Target, the magnesium transporter MgtE intracellular domain-containing protein from Paenibacillus: MIKLNQYEYKEEYTYYMLQALREGDKEVFRKDFLNLHPTDQTEFFLSLDDNRRLRIYSFLHPTEFSEIFSELNPDMQKKIIVELDRKYAIDMLNELPSDDAADFFGLLTHKEADFFLTRMEKDAFL

Starting nanobody, numbered sequentially along its chain: QVQLQESGGGLVQAGGSLRLSCAASGSISRFPAMGWYRQAPGKQREFVAISLGELNVVAGSVKGRFTISRDNAKNTVYLQMNSLEPEDTAVYYCNVFSNSASYWGQGTQVTVSA

Predicted structure:
Amino acid sequence: MIKLNQYEYKEEYTYYMLQALREGDKEVFRKDFLNLHPTDQTEFFLSLDDNRRLRIYSFLHPTEFSEIFSELNPDMQKKIIVELDRKYAIDMLNELPSDDAADFFGLLTHKEADFFLTRMEKDAFL
Amino acid sequence: QVQLQESGGGLVQAGGSLRLSCAASGSISRFPAMGWYRQAPGKQREFVAISLGELNVVAGSVKGRFTISRDNAKNTVYLQMNSLEPEDTAVYYCNVFSNSASYWGQGTQVTVSA
């Protein structure tokens, strides 16, 4: 597990992850990204634009993304959950620790829950 | 349109149990989200439980005491409430999300006496 603030070649490491993501090199991206400390995974994810985030969702298993999702603050969790397709979102939420899942739903107003559920009904992968 | 029929509330002593039911009828999507909120006097409505696909989540305040389940053939969601405490006293609302719209039951009073 690599901590980027202690890694001698951190700029090069980040550059190669971005290149793998841009070029669609899934297995290269996964190897380098999943070797990061969870805090660095989350920081890298938060630095991405919309298009790169969408590609990450296709490169990471729901279990792997659930670890990033758990570290997001509530406002970001609300933003990100509507970016996921229905099956991926449900699978990811099922991989959260039960306390984290309860916290996520407990912080939603019913209007926010309705907005999230509306997005999920579109079934992007069916 | 979706219509909701709630049942199962009432008065119970602390430590007791109740089972709430909410049956949905009408034009319901294939995989509705179904759940429960509650509202105590003077407080905001708060999340209690949700069932979405295979995901079942209860609020932290009732974890280990409340269980959500559903019967998809009957479009019915249940809330099993065990080890009830006076703080659980509230009006419980069934919530069903289907066809991009949210539907609410009329509310079921649950009163837990000391």
């Amino acid at each position: 597990m690599i901590k980027l603030n202690q890694y001698e070649y951190k700029e090069e490491y980040t550059y190669y992850m971005l290149q793998a993501l841009r070029e669609g090199d899934k297995e290269v991206f996964r190897k380098d990204f999943l070797n990061l400390h969870p805090t660095d995974q989350t920081e890298f994810f938060l630095s991405l634009d919309d298009n790169r985030r969408l590609r990450i969702y296709s490169f990471l298993h729901p279990t792997e993304f659930s670890e990033i999702f758990s570290e997001l603050n509530p406002d970001m969790q609300k933003k990100i959950i509507v970016e996921l397709d229905r099956k991926y979102a449900i699978d990811m939420l099922n991989e959260l620790p039960s306390d984290d899942a309860a916290d996520f739903f407990g912080l939603l107003t019913h209007k926010e829950a309705d907005f999230f559920l509306t997005r999920m009904e579109k079934d992007a992968f069916l | 349109q979706v219509q909701l029929q709630e049942s199962g509330g009432g008065l119970v002593q602390a430590g007791g149990s109740l089972r709430l039911s909410c049956a949905a009828s009408g034009s319901i999507s294939r995989f509705p989200a179904m759940g429960w909120y509650r509202q105590a006097p003077g407080k905001q409505r708060e999340f209690v439980a949700i069932s979405l696909g295979e995901l079942n989540v209860v609020a932290g305040s009732v974890k280990g005491r409340f269980t959500i389940s559903r019967d998809n053939a009957k479009n019915t969601v249940y809330l099993q409430m065990n080890s009830l405490e006076p703080e659980d006293t509230a009006v419980y609302y069934c919530n069903v999300f289907s066809n991009s719209a949210s539907y609410w039951g009329q509310g079921t009073q649950v009163t837990v006496s000391a």

All structures and effects on binding came from computational prediction rather than measurement.

## Candidate 1: S102T

Compared with the current lead, the starting nanobody, the binder carrying S102T showed a large loss of predicted affinity. Ser102 in CDR3 had hydrogen-bonded to the target's Asp114. Threonine retained the hydroxyl, yet could not be modelled in a reliable complex, perhaps because its extra methyl group did not fit.

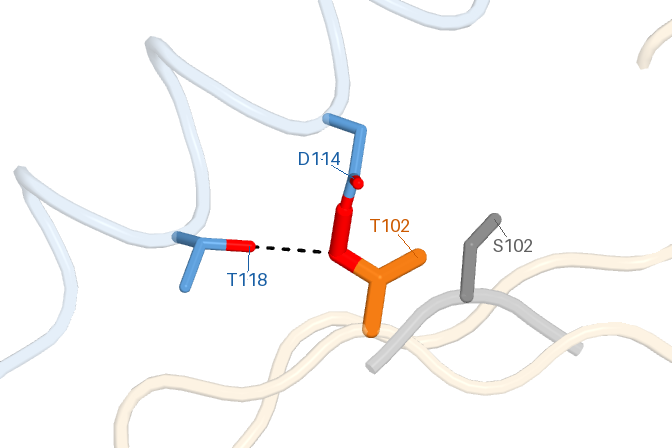
S102T beside target Asp114 and Thr118, with the old side chain gray, the new one orange and target residues blue. Dashes in these pictures mark polar contacts in a single prediction; some don't hold up in repeat predictions, and the text doesn't count them.

## Candidate 2: S100N

Predicted binding under S100N was severely impaired. Ser100 in CDR3 had hydrogen-bonded to the target's Glu121, including through the backbone, whereas asparagine bonded to neighbouring Lys122. The binder's Ser29 picked up a bond to target Glu121, and its Leu52 lost contact with target Leu117. These shifts did not clearly explain so large a drop.

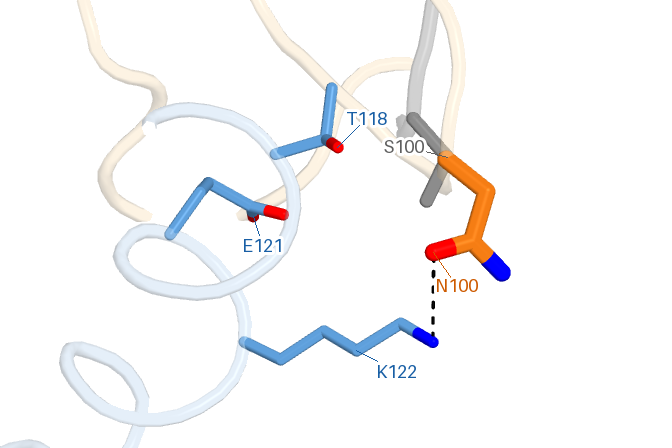
S100N near target Glu121 and Lys122.

## Candidate 3: I50Y

The model's output for I50Y was much weaker binding. Ile50 in CDR2 had rested against the target's Phe105, and tyrosine left no dependable pose. Its bulky, polar-tipped ring may have been a poor match for that hydrophobic contact.

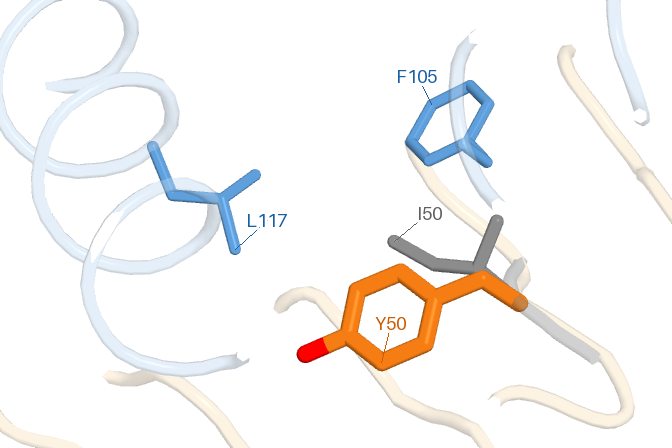
I50Y with target Phe105 and Leu117.

## Candidate 4: L55H/F97H

My read of the prediction for L55H/F97H was a large loss in affinity. Leu55 in CDR2 had touched the target's Leu93, Asn94 and Phe105, while Phe97 in CDR3 had covered its Asp114, Leu117, Thr118 and Glu121. The variant's placement was uncertain. Both replacements made hydrophobic positions more polar, but their effects could not be separated.

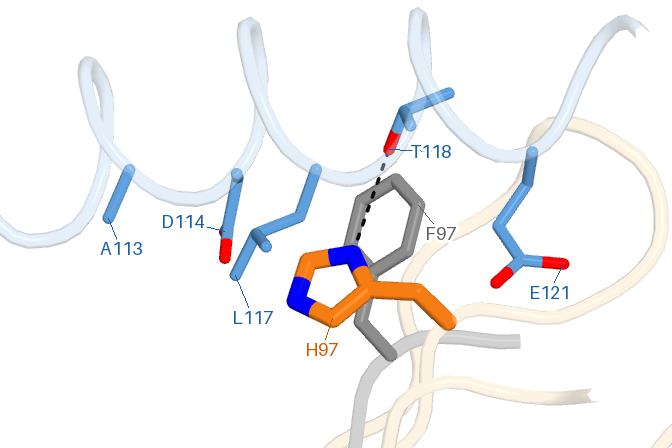
F97H among target Asp114, Leu117, Thr118 and Glu121.

## Candidate 5: L55D

Seemingly, the L55D variant's predicted affinity was far below the current lead's. No credible complex emerged. Aspartate would have put a charge where leucine met the target's Leu93 and Phe105, and shielding that charge from water was probably costly.

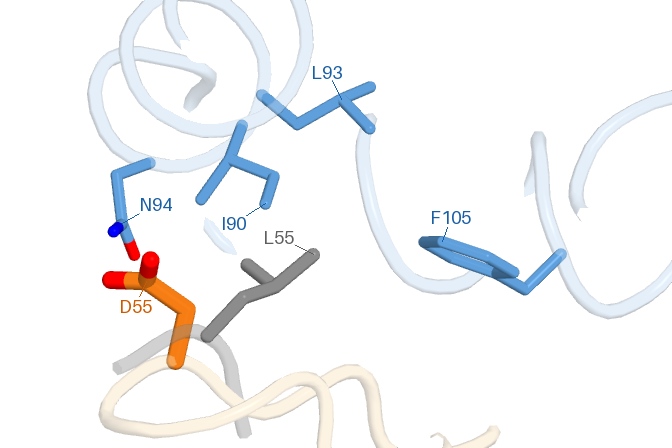
L55D laid onto the earlier design's pose, near target Leu93, Asn94 and Phe105.

## Candidate 6: N99D

Computed binding after N99D was on par with that of the current lead. Asparagine and aspartate at this CDR3 position both made a backbone hydrogen bond to the target's Glu121, which likely explained why the added charge mattered little. Asn99 was retained.

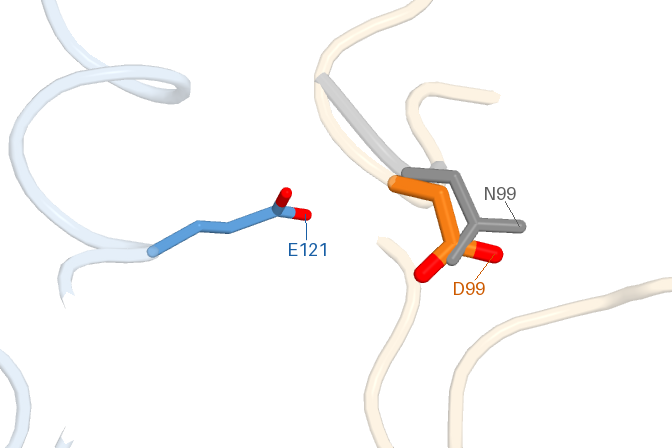
N99D beside target Glu121.

## Candidate 7: F31W/V57M

Against the current lead, the binder carrying F31W/V57M showed a steep fall in predicted affinity. Phe31 in CDR1 had made a backbone hydrogen bond to the target's Arg86, and Val57 in CDR2 had nestled against its Ala101, Ala102 and Phe105. The pair gave no trustworthy pose, and either larger side chain could have been responsible.

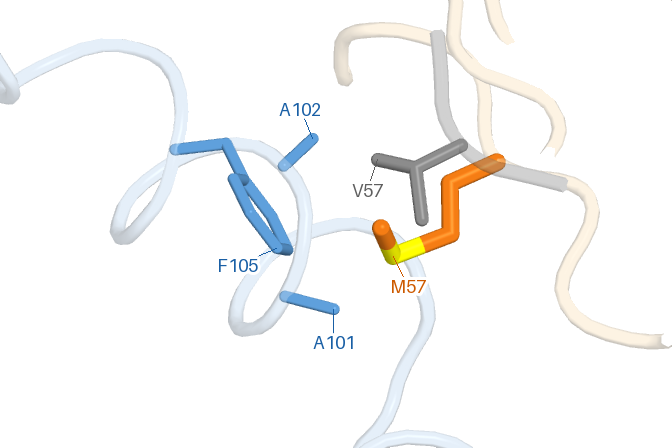
V57M with target Ala101, Ala102 and Phe105.

## Candidate 8: F97R

Modelled binding under F97R was impaired. Arginine formed a salt bridge with the target's Asp114 and touched Ala113 and Leu117, but gave up phenylalanine's contacts with Thr118 and Glu121. A hydrogen bond to target Glu121 also passed from the binder's Ser100 to its Ser29. The salt bridge may not have repaid the cost of placing a charge beside target Leu117.

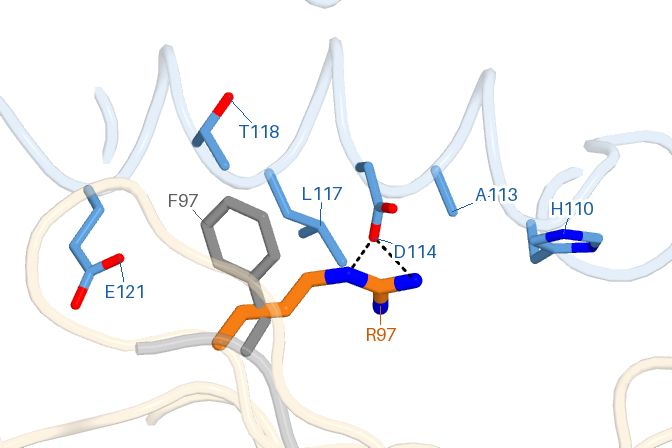
F97R near target Ala113, Asp114 and Leu117.

## Candidate 9: F97V

For F97V, the model returned essentially unaltered binding. Valine still touched the target's Leu117 and Thr118, though no longer Asp114 or Glu121. The binder's Val57 lost contact with target Phe105, and its Ser29 again took over a bond to Glu121 from Ser100. A small hydrophobic group apparently sufficed here, but Phe97 stayed in the current lead.

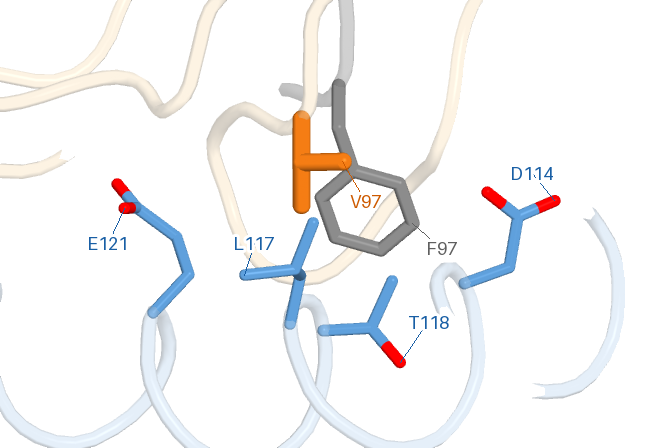
F97V beside target Leu117 and Thr118.

## Candidate 10: I50M

I read the prediction for I50M as a major loss in affinity. Methionine was hydrophobic, like the isoleucine that had met the target's Phe105, yet the complex was not confidently modelled. Together with the tyrosine result, this suggested that isoleucine's compact, branched shape mattered.

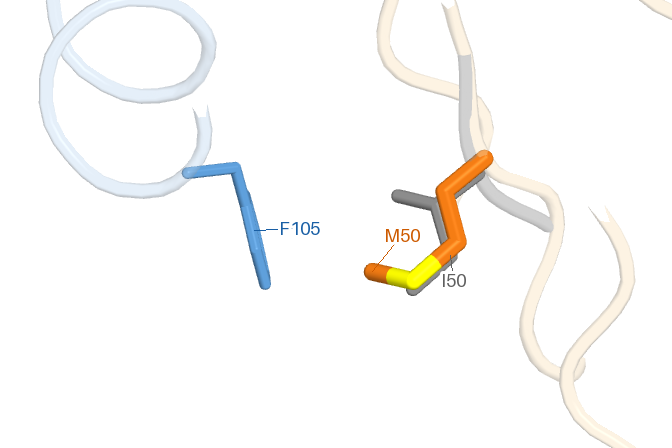
I50M next to target Phe105.

## Candidate 11: V57L

The V57L variant's computed affinity appeared far lower than the current lead's. Leucine kept valine's contacts with the target's Ala101 and Phe105 but lost Ala102. That modest change hardly explained the drop, although a longer side chain may have sat poorly against the shallow, alanine-lined helix surface.

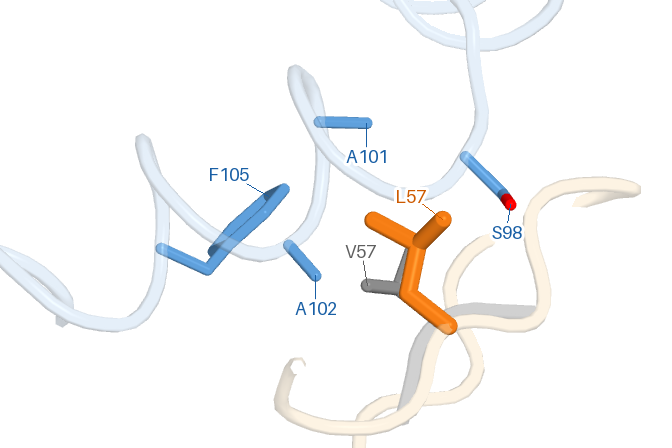
V57L against target Ala101, Ala102 and Phe105.

## Candidate 12: S102K

Predicted binding after S102K was much worse than that of the current lead. Lysine could in principle have replaced serine's hydrogen bond to the target's Asp114 with a salt bridge, but no reliable pose was found. As with threonine, the site seemed short of room.

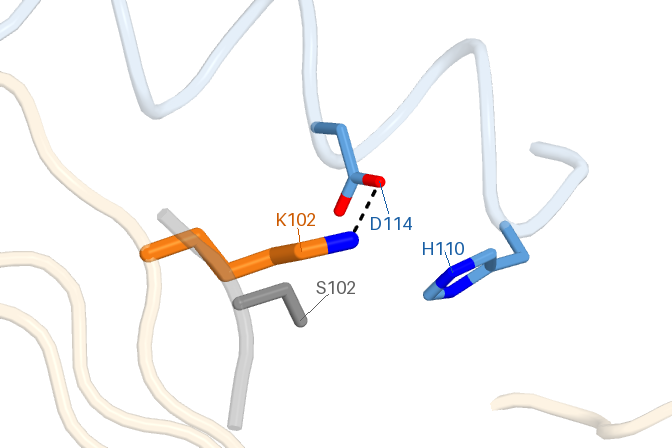
S102K near target His110 and Asp114.

## Candidate 13: A33L/F97Y

Relative to the current lead, the binder carrying A33L/F97Y showed a large loss of modelled affinity. Ala33 in CDR1 and Phe97 had both touched the target's Leu117, and the variant had no well-defined binding position. Crowding around that leucine was plausible, but neither replacement was tested alone.

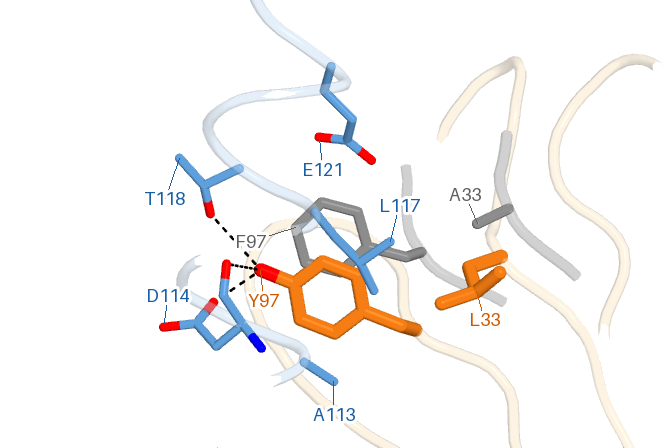
A33L/F97Y around target Asp114, Leu117 and Glu121.

## Candidate 14: L52W

Predicted binding under L52W was improved. Leu52 in CDR2 had touched the target's Ile90, Leu117 and Met120. Tryptophan kept these and reached Arg86, Leu93 and Phe116, so its broad ring probably filled the hydrophobic space between the helices more completely. The binder's Ile50 gained contact with target Leu117 as its Ala33 lost it, and its Ser100 gave up a hydrogen bond to target Glu121. This candidate became the current lead.

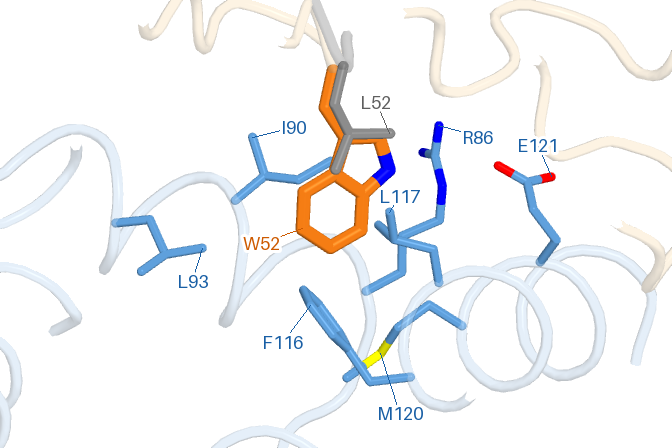
L52W among target Arg86, Ile90, Leu93, Phe116, Leu117 and Met120.

## Candidate 15: W52D/S98H

The model's output for W52D/S98H was sharply reduced binding relative to the current lead. The binder's Trp52 had been surrounded by mostly hydrophobic target residues, whereas its Ser98 in CDR3 had only grazed target Glu121. The variant could not be placed with confidence. Exchanging the ring for a small charged group was the likelier cause, though the pairing left that unproven.

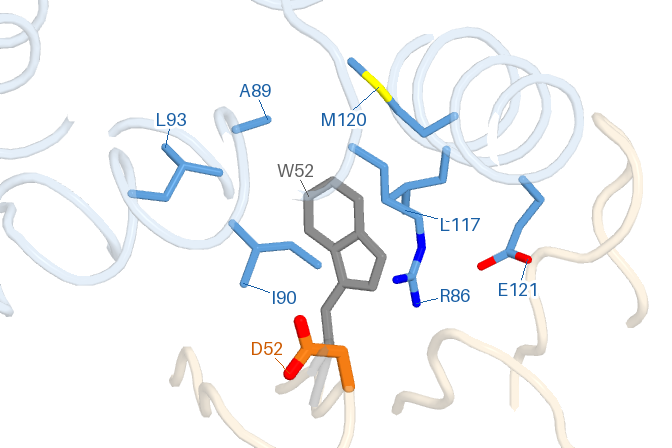
W52D laid onto the earlier design's pose, near target Ile90, Leu93, Leu117 and Met120.

## Candidate 16: S29M/F97Y

My read of the prediction for S29M/F97Y was a gain in affinity. In CDR1, Met29 lay against the target's Glu121, to which serine had hydrogen-bonded. Tyr97 kept phenylalanine's contacts with target Asp114 and Leu117, added a hydrogen bond to Asp114 and reached Glu121. The binder's Trp52 also gained contact with Glu121, and its framework Trp104 touched and hydrogen-bonded to Asp114.

Neither replacement could be credited alone. Tyrosine's acceptance here did cast suspicion on A33L in the earlier pairing, although the background differed. Both replacements joined L52W in the current lead.

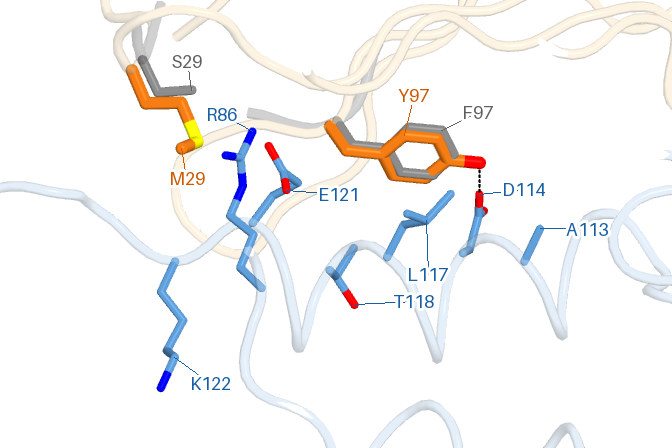
S29M/F97Y near target Asp114, Leu117 and Glu121.

## Candidate 17: M29L/W52Y

Seemingly, the M29L/W52Y variant's predicted affinity was far lower than the current lead's. The binder's Met29 and Trp52 had both touched the target's Glu121, with Trp52 also hydrogen-bonding to it and spanning the hydrophobic patch. No convincing pose remained. Tyrosine may have covered that patch poorly, but leucine could also have contributed.

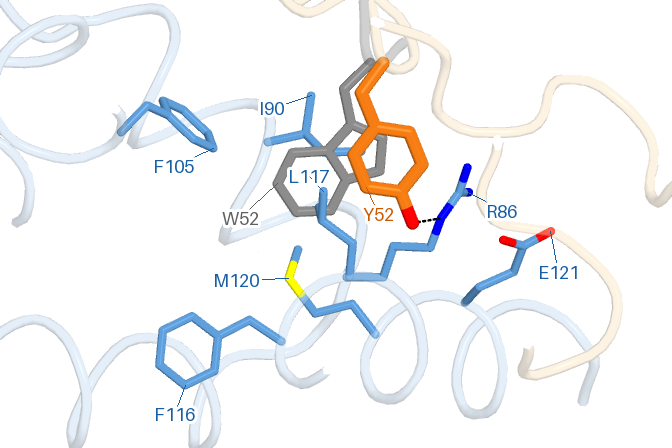
W52Y among target Ile90, Phe116, Leu117, Met120 and Glu121.

## What the predictions favored

The best design carried S29M/L52W/F97Y and had a confidently modelled interface, with predicted binding far better than the starting nanobody's: QVQLQESGGGLVQAGGSLRLSCAASGSIMRFPAMGWYRQAPGKQREFVAISWGELNVVAGSVKGRFTISRDNAKNTVYLQMNSLEPEDTAVYYCNVYSNSASYWGQGTQVTVSA

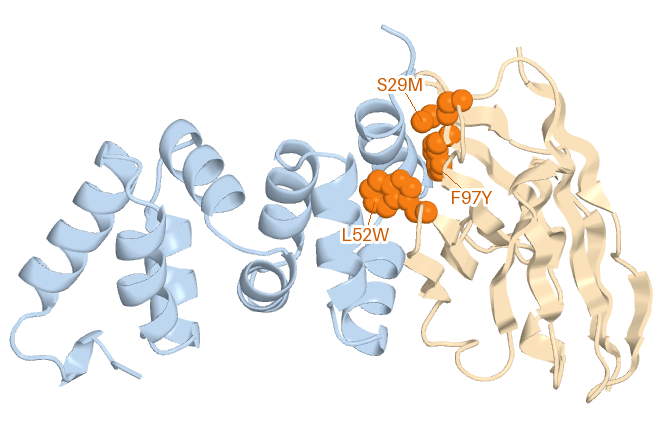
The whole final complex, with the target pale blue, the binder pale orange and side chains that differ from the start as orange spheres.

The predictions favored a hydrophobic centre with closely matched shapes. Tryptophan at binder position 52, against the target's Ile90, Leu93, Phe116, Leu117 and Met120, gave the only gain traceable to a single replacement. Around target Phe105, the model preferred the binder's original Ile50, Leu55 and Val57, supported by framework Phe47. Binder position 97 suited an uncharged side chain against target Leu117: phenylalanine and valine were comparable, and tyrosine, accompanied by Met29, added a bond to target Asp114.

Polar contacts surrounded that centre. The binder's small Ser102 and its Trp104 bonded to target Asp114, the backbone at binder positions 99 and 100 held target Glu121, and the binder's untested Lys63 paired with target Asp99.

The predictions argued against charge at binder positions 55 and 97, and probably 52. They also disfavored asparagine at 100 and longer or bulkier side chains at 50, 57 and 102, where even conservative replacements were costly.